# Editing an antibody Fv against a phage minor tail protein

The target is a minor tail protein from unclassified Caudoviricetes, possibly a single domain of it: MTITETPTYTVRAMADGMILSDLTGGDWESAKSAYAALERYYLNLPDASLATGVTLQLFTESTGYVEYEVTFA

The starting Fv, with heavy chain (HC) and light chain (LC) each numbered sequentially: VH: QVQLVQSGAEVKKPGASVKVSCKASGYTFNDYLINWVRQAPGQGLEWMGWIFPYGGITNYAQKVQGRVTMTADTSTSTAYMDLRSLRSDDTAVYYCARRKGLIPPDYRLGMDVWGQGTTVTVSS VL: DIVMTQTPLSLSVTPGQPASISCKSSQSVTNSYGISYLYWYLQKPGQPPQLLIYEASNRFSGVPDRFSGSGSGTDFTLKISRVEAEDVGIYYCMQIARSPITFGQGTKVEIK

The predicted pose of the binder on its target:
Amino acid sequence: MTITETPTYTVRAMADGMILSDLTGGDWESAKSAYAALERYYLNLPDASLATGVTLQLFTESTGYVEYEVTFA
Amino acid sequence: QVQLVQSGAEVKKPGASVKVSCKASGYTFNDYLINWVRQAPGQGLEWMGWIFPYGGITNYAQKVQGRVTMTADTSTSTAYMDLRSLRSDDTAVYYCARRKGLIPPDYRLGMDVWGQGTTVTVSS
Amino acid sequence: DIVMTQTPLSLSVTPGQPASISCKSSQSVTNSYGISYLYWYLQKPGQPPQLLIYEASNRFSGVPDRFSGSGSGTDFTLKISRVEAEDVGIYYCMQIARSPITFGQGTKVEIK
Repeated sequence: MTITETPTYTVRAMADGMILSDLTGGDWESAKSAYAALERYYLNLPDASLATGVTLQLFTESTGYVEYEVTFA
Repeated sequence: QVQLVQSGAEVKKPGASVKVSCKASGYTFNDYLINWVRQAPGQGLEWMGWIFPYGGITNYAQKVQGRVTMTADTSTSTAYMDLRSLRSDDTAVYYCARRKGLIPPDYRLGMDVWGQGTTVTVSS
Repeated sequence: DIVMTQTPLSLSVTPGQPASISCKSSQSVTNSYGISYLYWYLQKPGQPPQLLIYEASNRFSGVPDRFSGSGSGTDFTLKISRVEAEDVGIYYCMQIARSPITFGQGTKVEIK
């Protein structure tokens, strides 16, 4: 019998050796929503250079597979 | 003057819910996360989570995930913490505290302004 | 989770004498640029916590210079060079380098 686990996702923002935020345990839709909100936050900073070096990821917790990623220049 | 003012004390029965408010003034509400930190009688400080009013982004401590909802009303500059399915070990003073946004320079000061605290007592 | 361990948990100090509080983290709270995301708070009786020291060693606005912080990595110290009656309360260290945000157990400082 194959047992299929429901995947959970993490949305992580990181820079400078820090984890700035780590939104764990979400389902796909909530993770996508959180990723989009954080992406919008970083893109709309009053000074774009403030986000330089921030990497935003959405990854599957069970595999570590990165579904979405952006690093802000 | 930067200020966080919380709602008044609450007495609840086990299984009930409580919603604590935190009204901000004197700064740009959307620029700061609101952290919620609680302190059981005679005990230390326990972080419960934060809300970033920008986009309504929330980050909950694992211990309370599933029982807590944090919201913010940007039109009134007020954050809310709703804790459900209360147990006697939820008896604590609940604080809100601001911290600037989600970029490395923002982390400089940590939680610099705290509310006065809201006592929540859960007893049978 | 990063566990923050304070020692001692209680201090009884003669007025005018120094006090020293240790905070040790289970993982480094210092980034690759040498910035420590380690903070000290004082909670006076009946009051919310107030910020004393940010980034391990910087005094927050209005904090007297008798308070100093030091350390990096996993090992941090708060010193009060001459304890005064208004310094009574519980001192906490806090880290924000990694979620979840965690505090030390607190160190109660009293005047004897």

Every structure and binding outcome here comes from computation, not from experiment.

## LC Y33→D

LC Y33, in CDR-L1, rests against target D16. If it becomes aspartate, does predicted binding go down?

No, it holds about steady, and the starting design remains the baseline. The aspartate only grazes target D16 and M18. HC N59 gains a hydrogen bond to the target's D22 backbone, while HC Y107 leaves target M18. The ring seems dispensable.

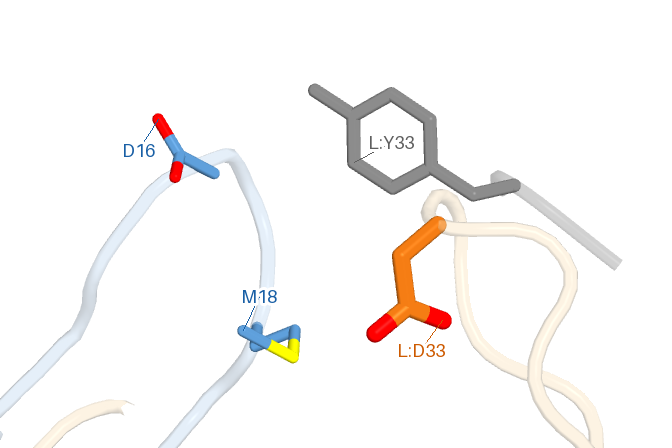
LC Y33→D near target D16 and M18, the old binder overlaid on the new pose, with the old side chain gray, the new one orange and target residues blue. The close-ups each come from a single predicted structure, whose polar contacts are dashed; the text counts only contacts that most of the models share.

## LC R98→L

LC R98, in CDR-L3, just brushes target I19. Is a leucine mutant expected to keep, gain or lose binding?

It is likely to keep it, and the baseline stays. Leucine skims target D22, and HC Y107 again leaves target M18. This position is probably too peripheral for its charge to matter much.

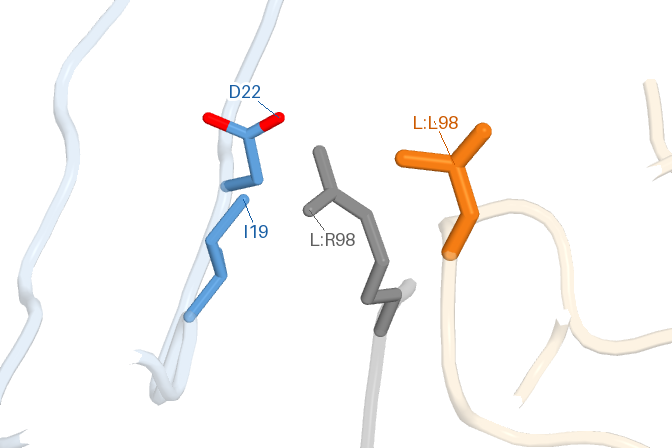
LC R98→L with target I19 and D22.

## HC L102→A

The backbone of HC L102, in CDR-H3, hydrogen-bonds to target Y41 and Y42. Does alanine here hurt or help predicted binding?

It hurts and is dropped. The mutant cannot be placed reliably on the target. Alanine has the same backbone groups, so leucine's bulk may be what holds the loop in position.

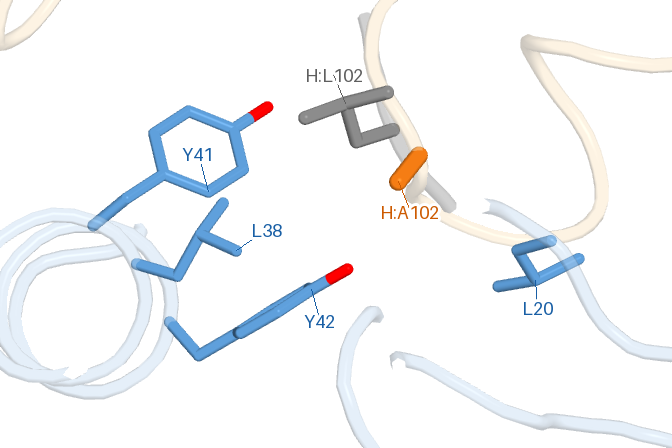
HC L102→A with target L20, L38, Y41 and Y42.

## HC I103→K

HC I103 lies against target Y42 and L50. Would swapping the baseline for a lysine mutant improve predicted binding?

No, it is a setback, and isoleucine stays. The binding mode becomes uncertain, plausibly because a charge is costly to bury against these largely nonpolar side chains.

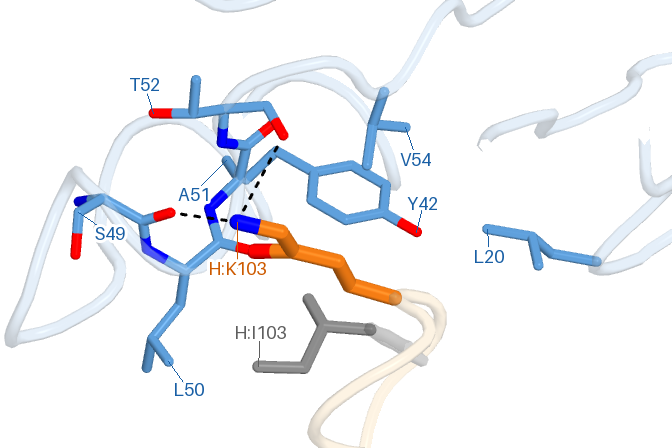
HC I103→K amid target residues including Y42, L50 and V54.

## HC Y54→N and HC L102→K

HC Y54, in CDR-H2, leans on target R40 and Y41 and hydrogen-bonds to the R40 backbone. HC L102 bonds to target Y41 and Y42. Does making them asparagine and lysine reduce predicted binding?

Yes, sharply, and neither edit is kept. No dependable complex emerges. The lost ring, the added charge or both could be responsible.

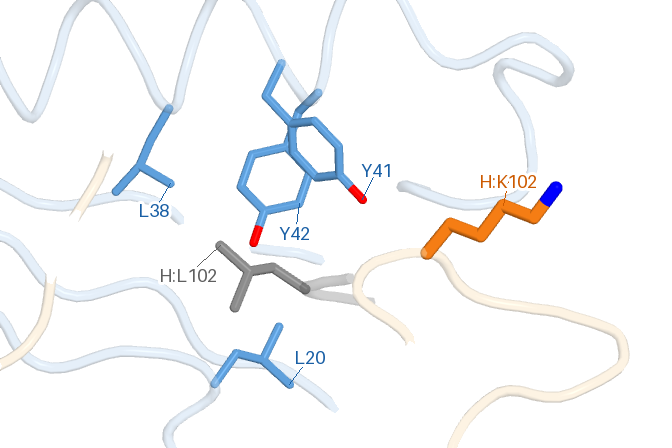
HC L102→K near target L20, L38, Y41 and Y42, with the mutant overlaid on the earlier design's pose.

## HC I57→L

HC I57, in CDR-H2, sits against target L23, A37 and L38. With leucine here, does modelled binding fall?

No, it is about level, so isoleucine remains. Leucine keeps target A37 and L38 and trades L23 for A34. This nonpolar patch apparently accepts either isomer.

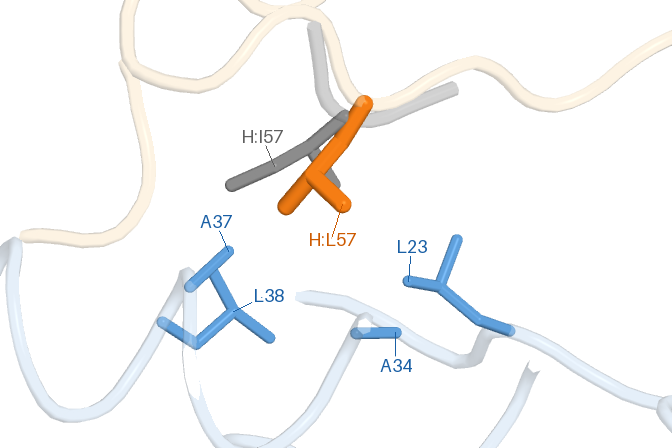
HC I57→L with target L23, A34, A37 and L38.

## HC L102→F and LC Y33→G

HC L102 bonds through its backbone to target Y41 and Y42, and LC Y33 touches target D16. With phenylalanine and glycine in their places, should we expect binding to be kept, gained or lost?

A gain is predicted, and this mutant becomes the baseline. HC F102 nestles against target A13, S21 and L38 and retains the backbone bond to Y42, while LC G33 has no lasting contact. HC D31 now hydrogen-bonds to target Y41, and HC N59 to the target's D22 backbone. HC F52 reaches target L38, and HC W50 leaves target S21.

The ring plausibly fills space between the target's strands and helix, though the paired edits prevent crediting it alone.

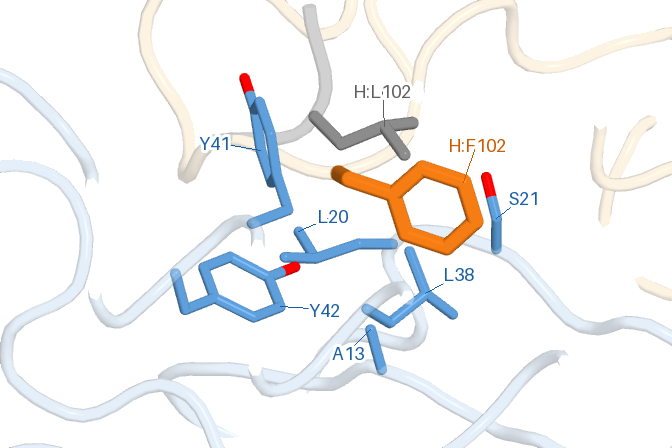
HC L102→F amid target residues including A13, S21, L38 and Y42.

## HC F52→W

HC F52, in CDR-H2, presses against target L38 and Y41. Does tryptophan help or hurt the predicted interaction?

It hurts badly and is discarded. With no trustworthy placement to inspect, we can only infer that the double ring fits poorly against this helix.

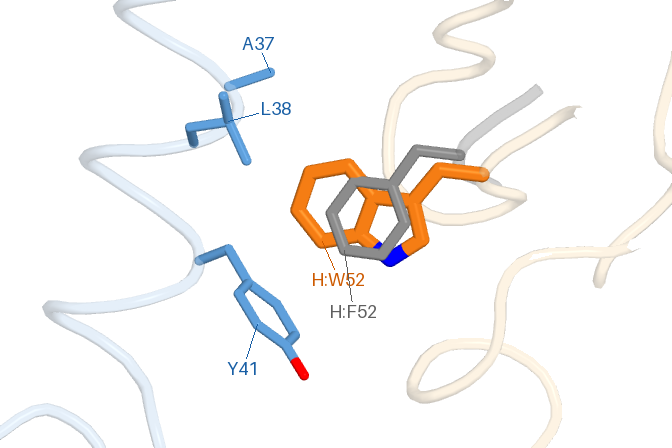
HC F52→W with target A37, L38 and Y41.

## HC I57→Y

HC I57 now contacts target L23, A34, A37 and L38. Would tyrosine improve on the baseline?

No, it is a large predicted setback, so isoleucine stays. The complex becomes uncertain. Since leucine was tolerated earlier, the site probably suits a compact aliphatic group better than a long, polar-tipped ring.

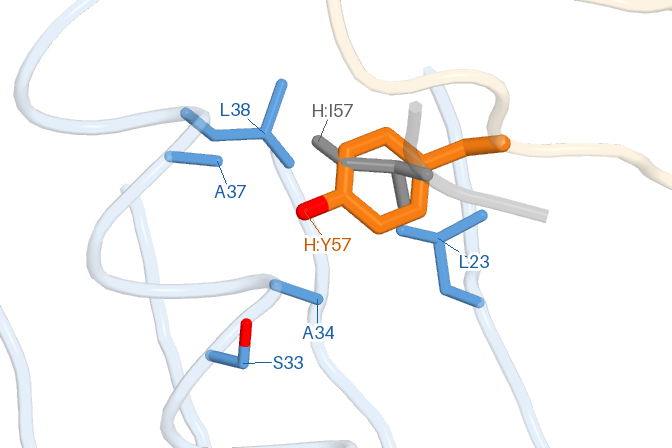
HC I57→Y with target L23, S33, A34, A37 and L38.

## HC I103→L

In the baseline, HC I103 meets target Y41, L45 and L50. Does leucine reduce predicted binding?

No, it increases it, and the edit is carried forward. Leucine touches the same residues, so the contacts do not explain the gain. Moving the branch away from the backbone may ease the fit while keeping it nonpolar.

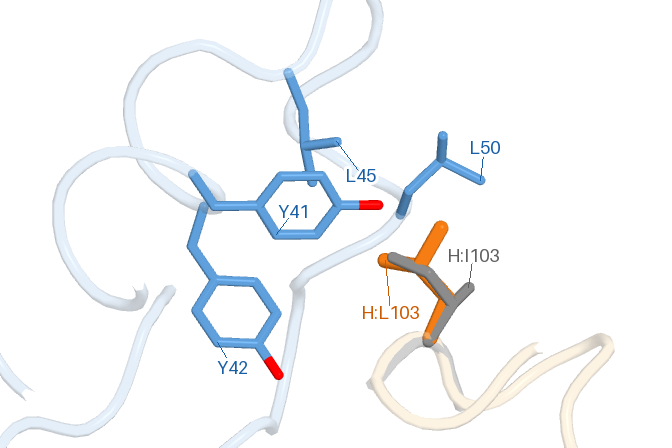
HC I103→L with target Y41, Y42, L45 and L50.

## HC F52→R

If arginine replaces HC F52 against target L38 and Y41, does computed binding go down?

Yes, it drops steeply, and phenylalanine stays. The mutant finds no convincing position on the target. A flexible, charged side chain is probably a poor substitute on this hydrophobic surface.

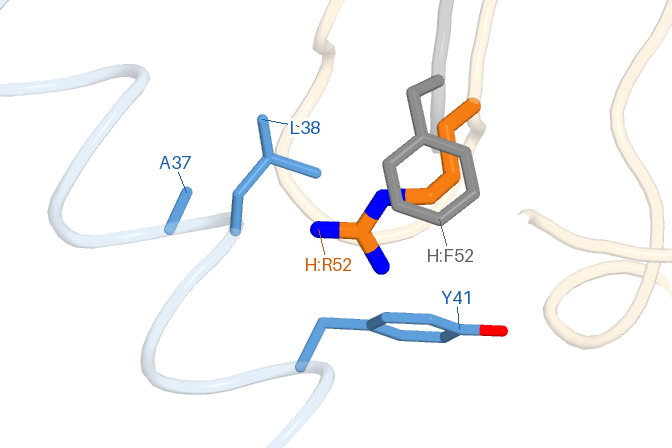
HC F52→R with target A37, L38 and Y41.

## LC S99→D

LC S99, in CDR-L3, makes glancing contact with target T24. Is an aspartate mutant expected to keep, gain or lose binding?

It is likely to lose binding and is set aside. The aspartate grazes target D22, so like charges may repel. HC L103 gains target Y42, but HC W50 loses target L23 and HC I57 loses target A37.

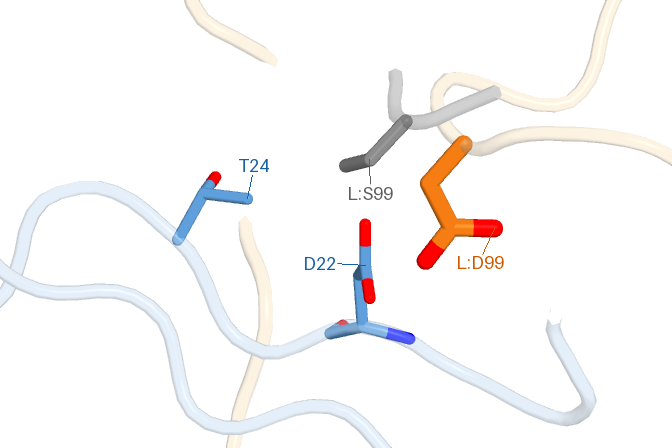
LC S99→D with target D22 and T24.

## HC F52→Y

Tyrosine adds only a hydroxyl to HC F52, the ring against target L38 and Y41. Does that hurt or help?

It hurts predicted binding greatly, and the baseline stands. No reliable arrangement is found. There may be neither room nor a hydrogen-bond partner for the hydroxyl.

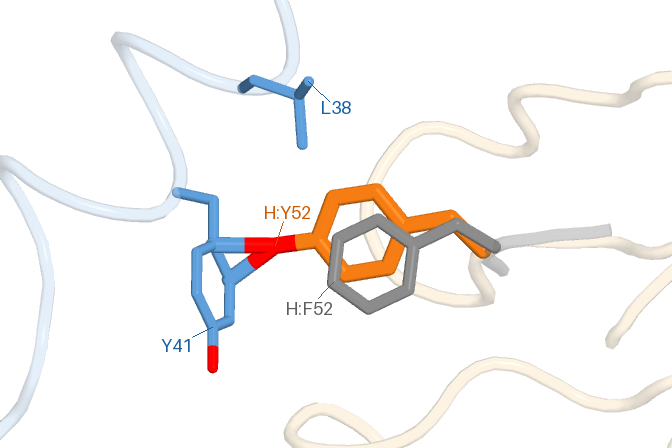
HC F52→Y with target L38 and Y41.

## HC F52→M

Would trading HC F52 for methionine, beside target L38 and Y41, improve modelled binding?

No, it is a major setback and is not kept. The placement is again uncertain. Hydrophobicity alone seems insufficient: taken together, the substitutions here suggest a need for phenylalanine's particular size and flat shape.

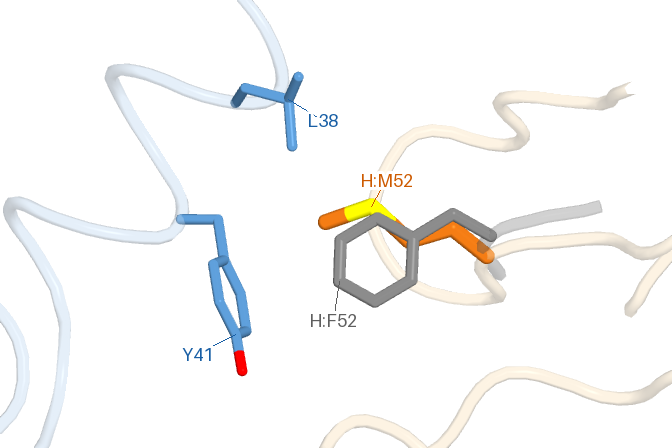
HC F52→M with target L38 and Y41.

## HC Y54→N and HC L103→F

HC Y54 rests on target R40 and Y41, and HC L103 on target Y41, L45 and L50. Does changing them to asparagine and phenylalanine reduce predicted binding?

Yes, severely, and both edits are dropped. The complex cannot be modelled with confidence. Both mutants carrying HC Y54→N fare badly, which casts suspicion on it, but it is never tested alone, and HC F103 could also crowd its site.

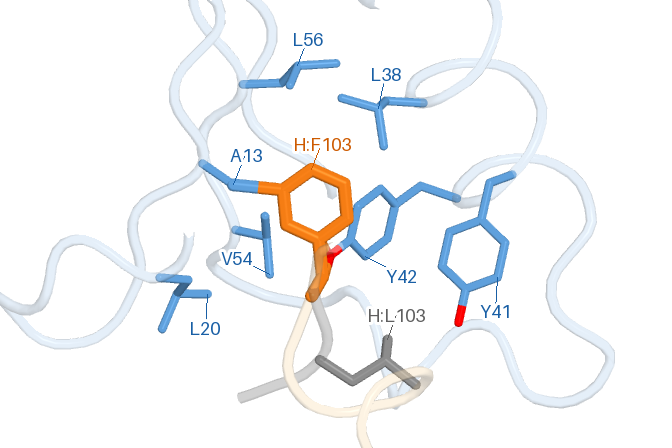
HC L103→F amid target residues including L38, Y41 and Y42.

## HC P105→G

HC P105, in CDR-H3, has no persistent contact with the target. If it becomes glycine, does predicted binding go down?

No, it goes up, and the edit joins the baseline. Glycine makes no lasting contact either, and HC N59 loses its bond to the target's D22 backbone. The contacts do not account for the gain; a more flexible loop may seat neighboring residues better.

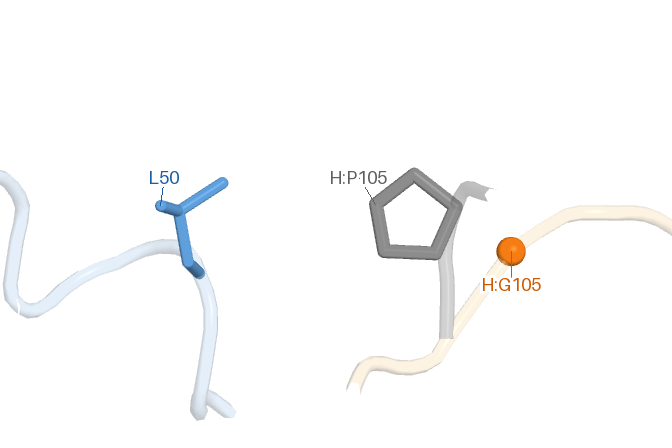
HC P105→G near target L50.

## The final design and what the target favors

The best design combines HC L102→F, HC I103→L, HC P105→G and LC Y33→G. It is predicted to bind far better than the start, with a confidently modelled interface: VH: QVQLVQSGAEVKKPGASVKVSCKASGYTFNDYLINWVRQAPGQGLEWMGWIFPYGGITNYAQKVQGRVTMTADTSTSTAYMDLRSLRSDDTAVYYCARRKGFLPGDYRLGMDVWGQGTTVTVSS VL: DIVMTQTPLSLSVTPGQPASISCKSSQSVTNSGGISYLYWYLQKPGQPPQLLIYEASNRFSGVPDRFSGSGSGTDFTLKISRVEAEDVGIYYCMQIARSPITFGQGTKVEIK

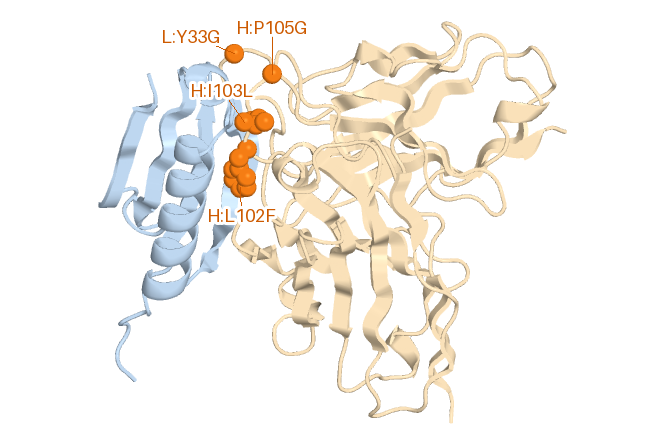
The final complex, with the target pale blue, the binder pale orange and the changed side chains as orange spheres.

The predictions favor closely fitted, nonpolar side chains around target L38 and Y41. In CDR-H2, that means phenylalanine at HC 52, isoleucine or leucine at HC 57, and probably tyrosine at HC 54. In CDR-H3, they favor a bulky hydrophobic residue at HC 102, leucine at HC 103 against target Y41 and L45, and glycine at HC 105.

Untested contacts complete the modelled interface. HC D31 hydrogen-bonds to target Y41 and HC G101 to target S21. HC W50 and N59 cover target L23, and HC P104 meets target L20 and V54. HC R108 and LC Y37 lie against target M18 and bond to the strand's backbone. LC 33 and 98 appear tolerant of change.

The predictions argue against replacing HC F52, even with close relatives, and against tyrosine at HC 57, alanine at HC 102, lysine at HC 103, and aspartate at LC 99 beside target D22.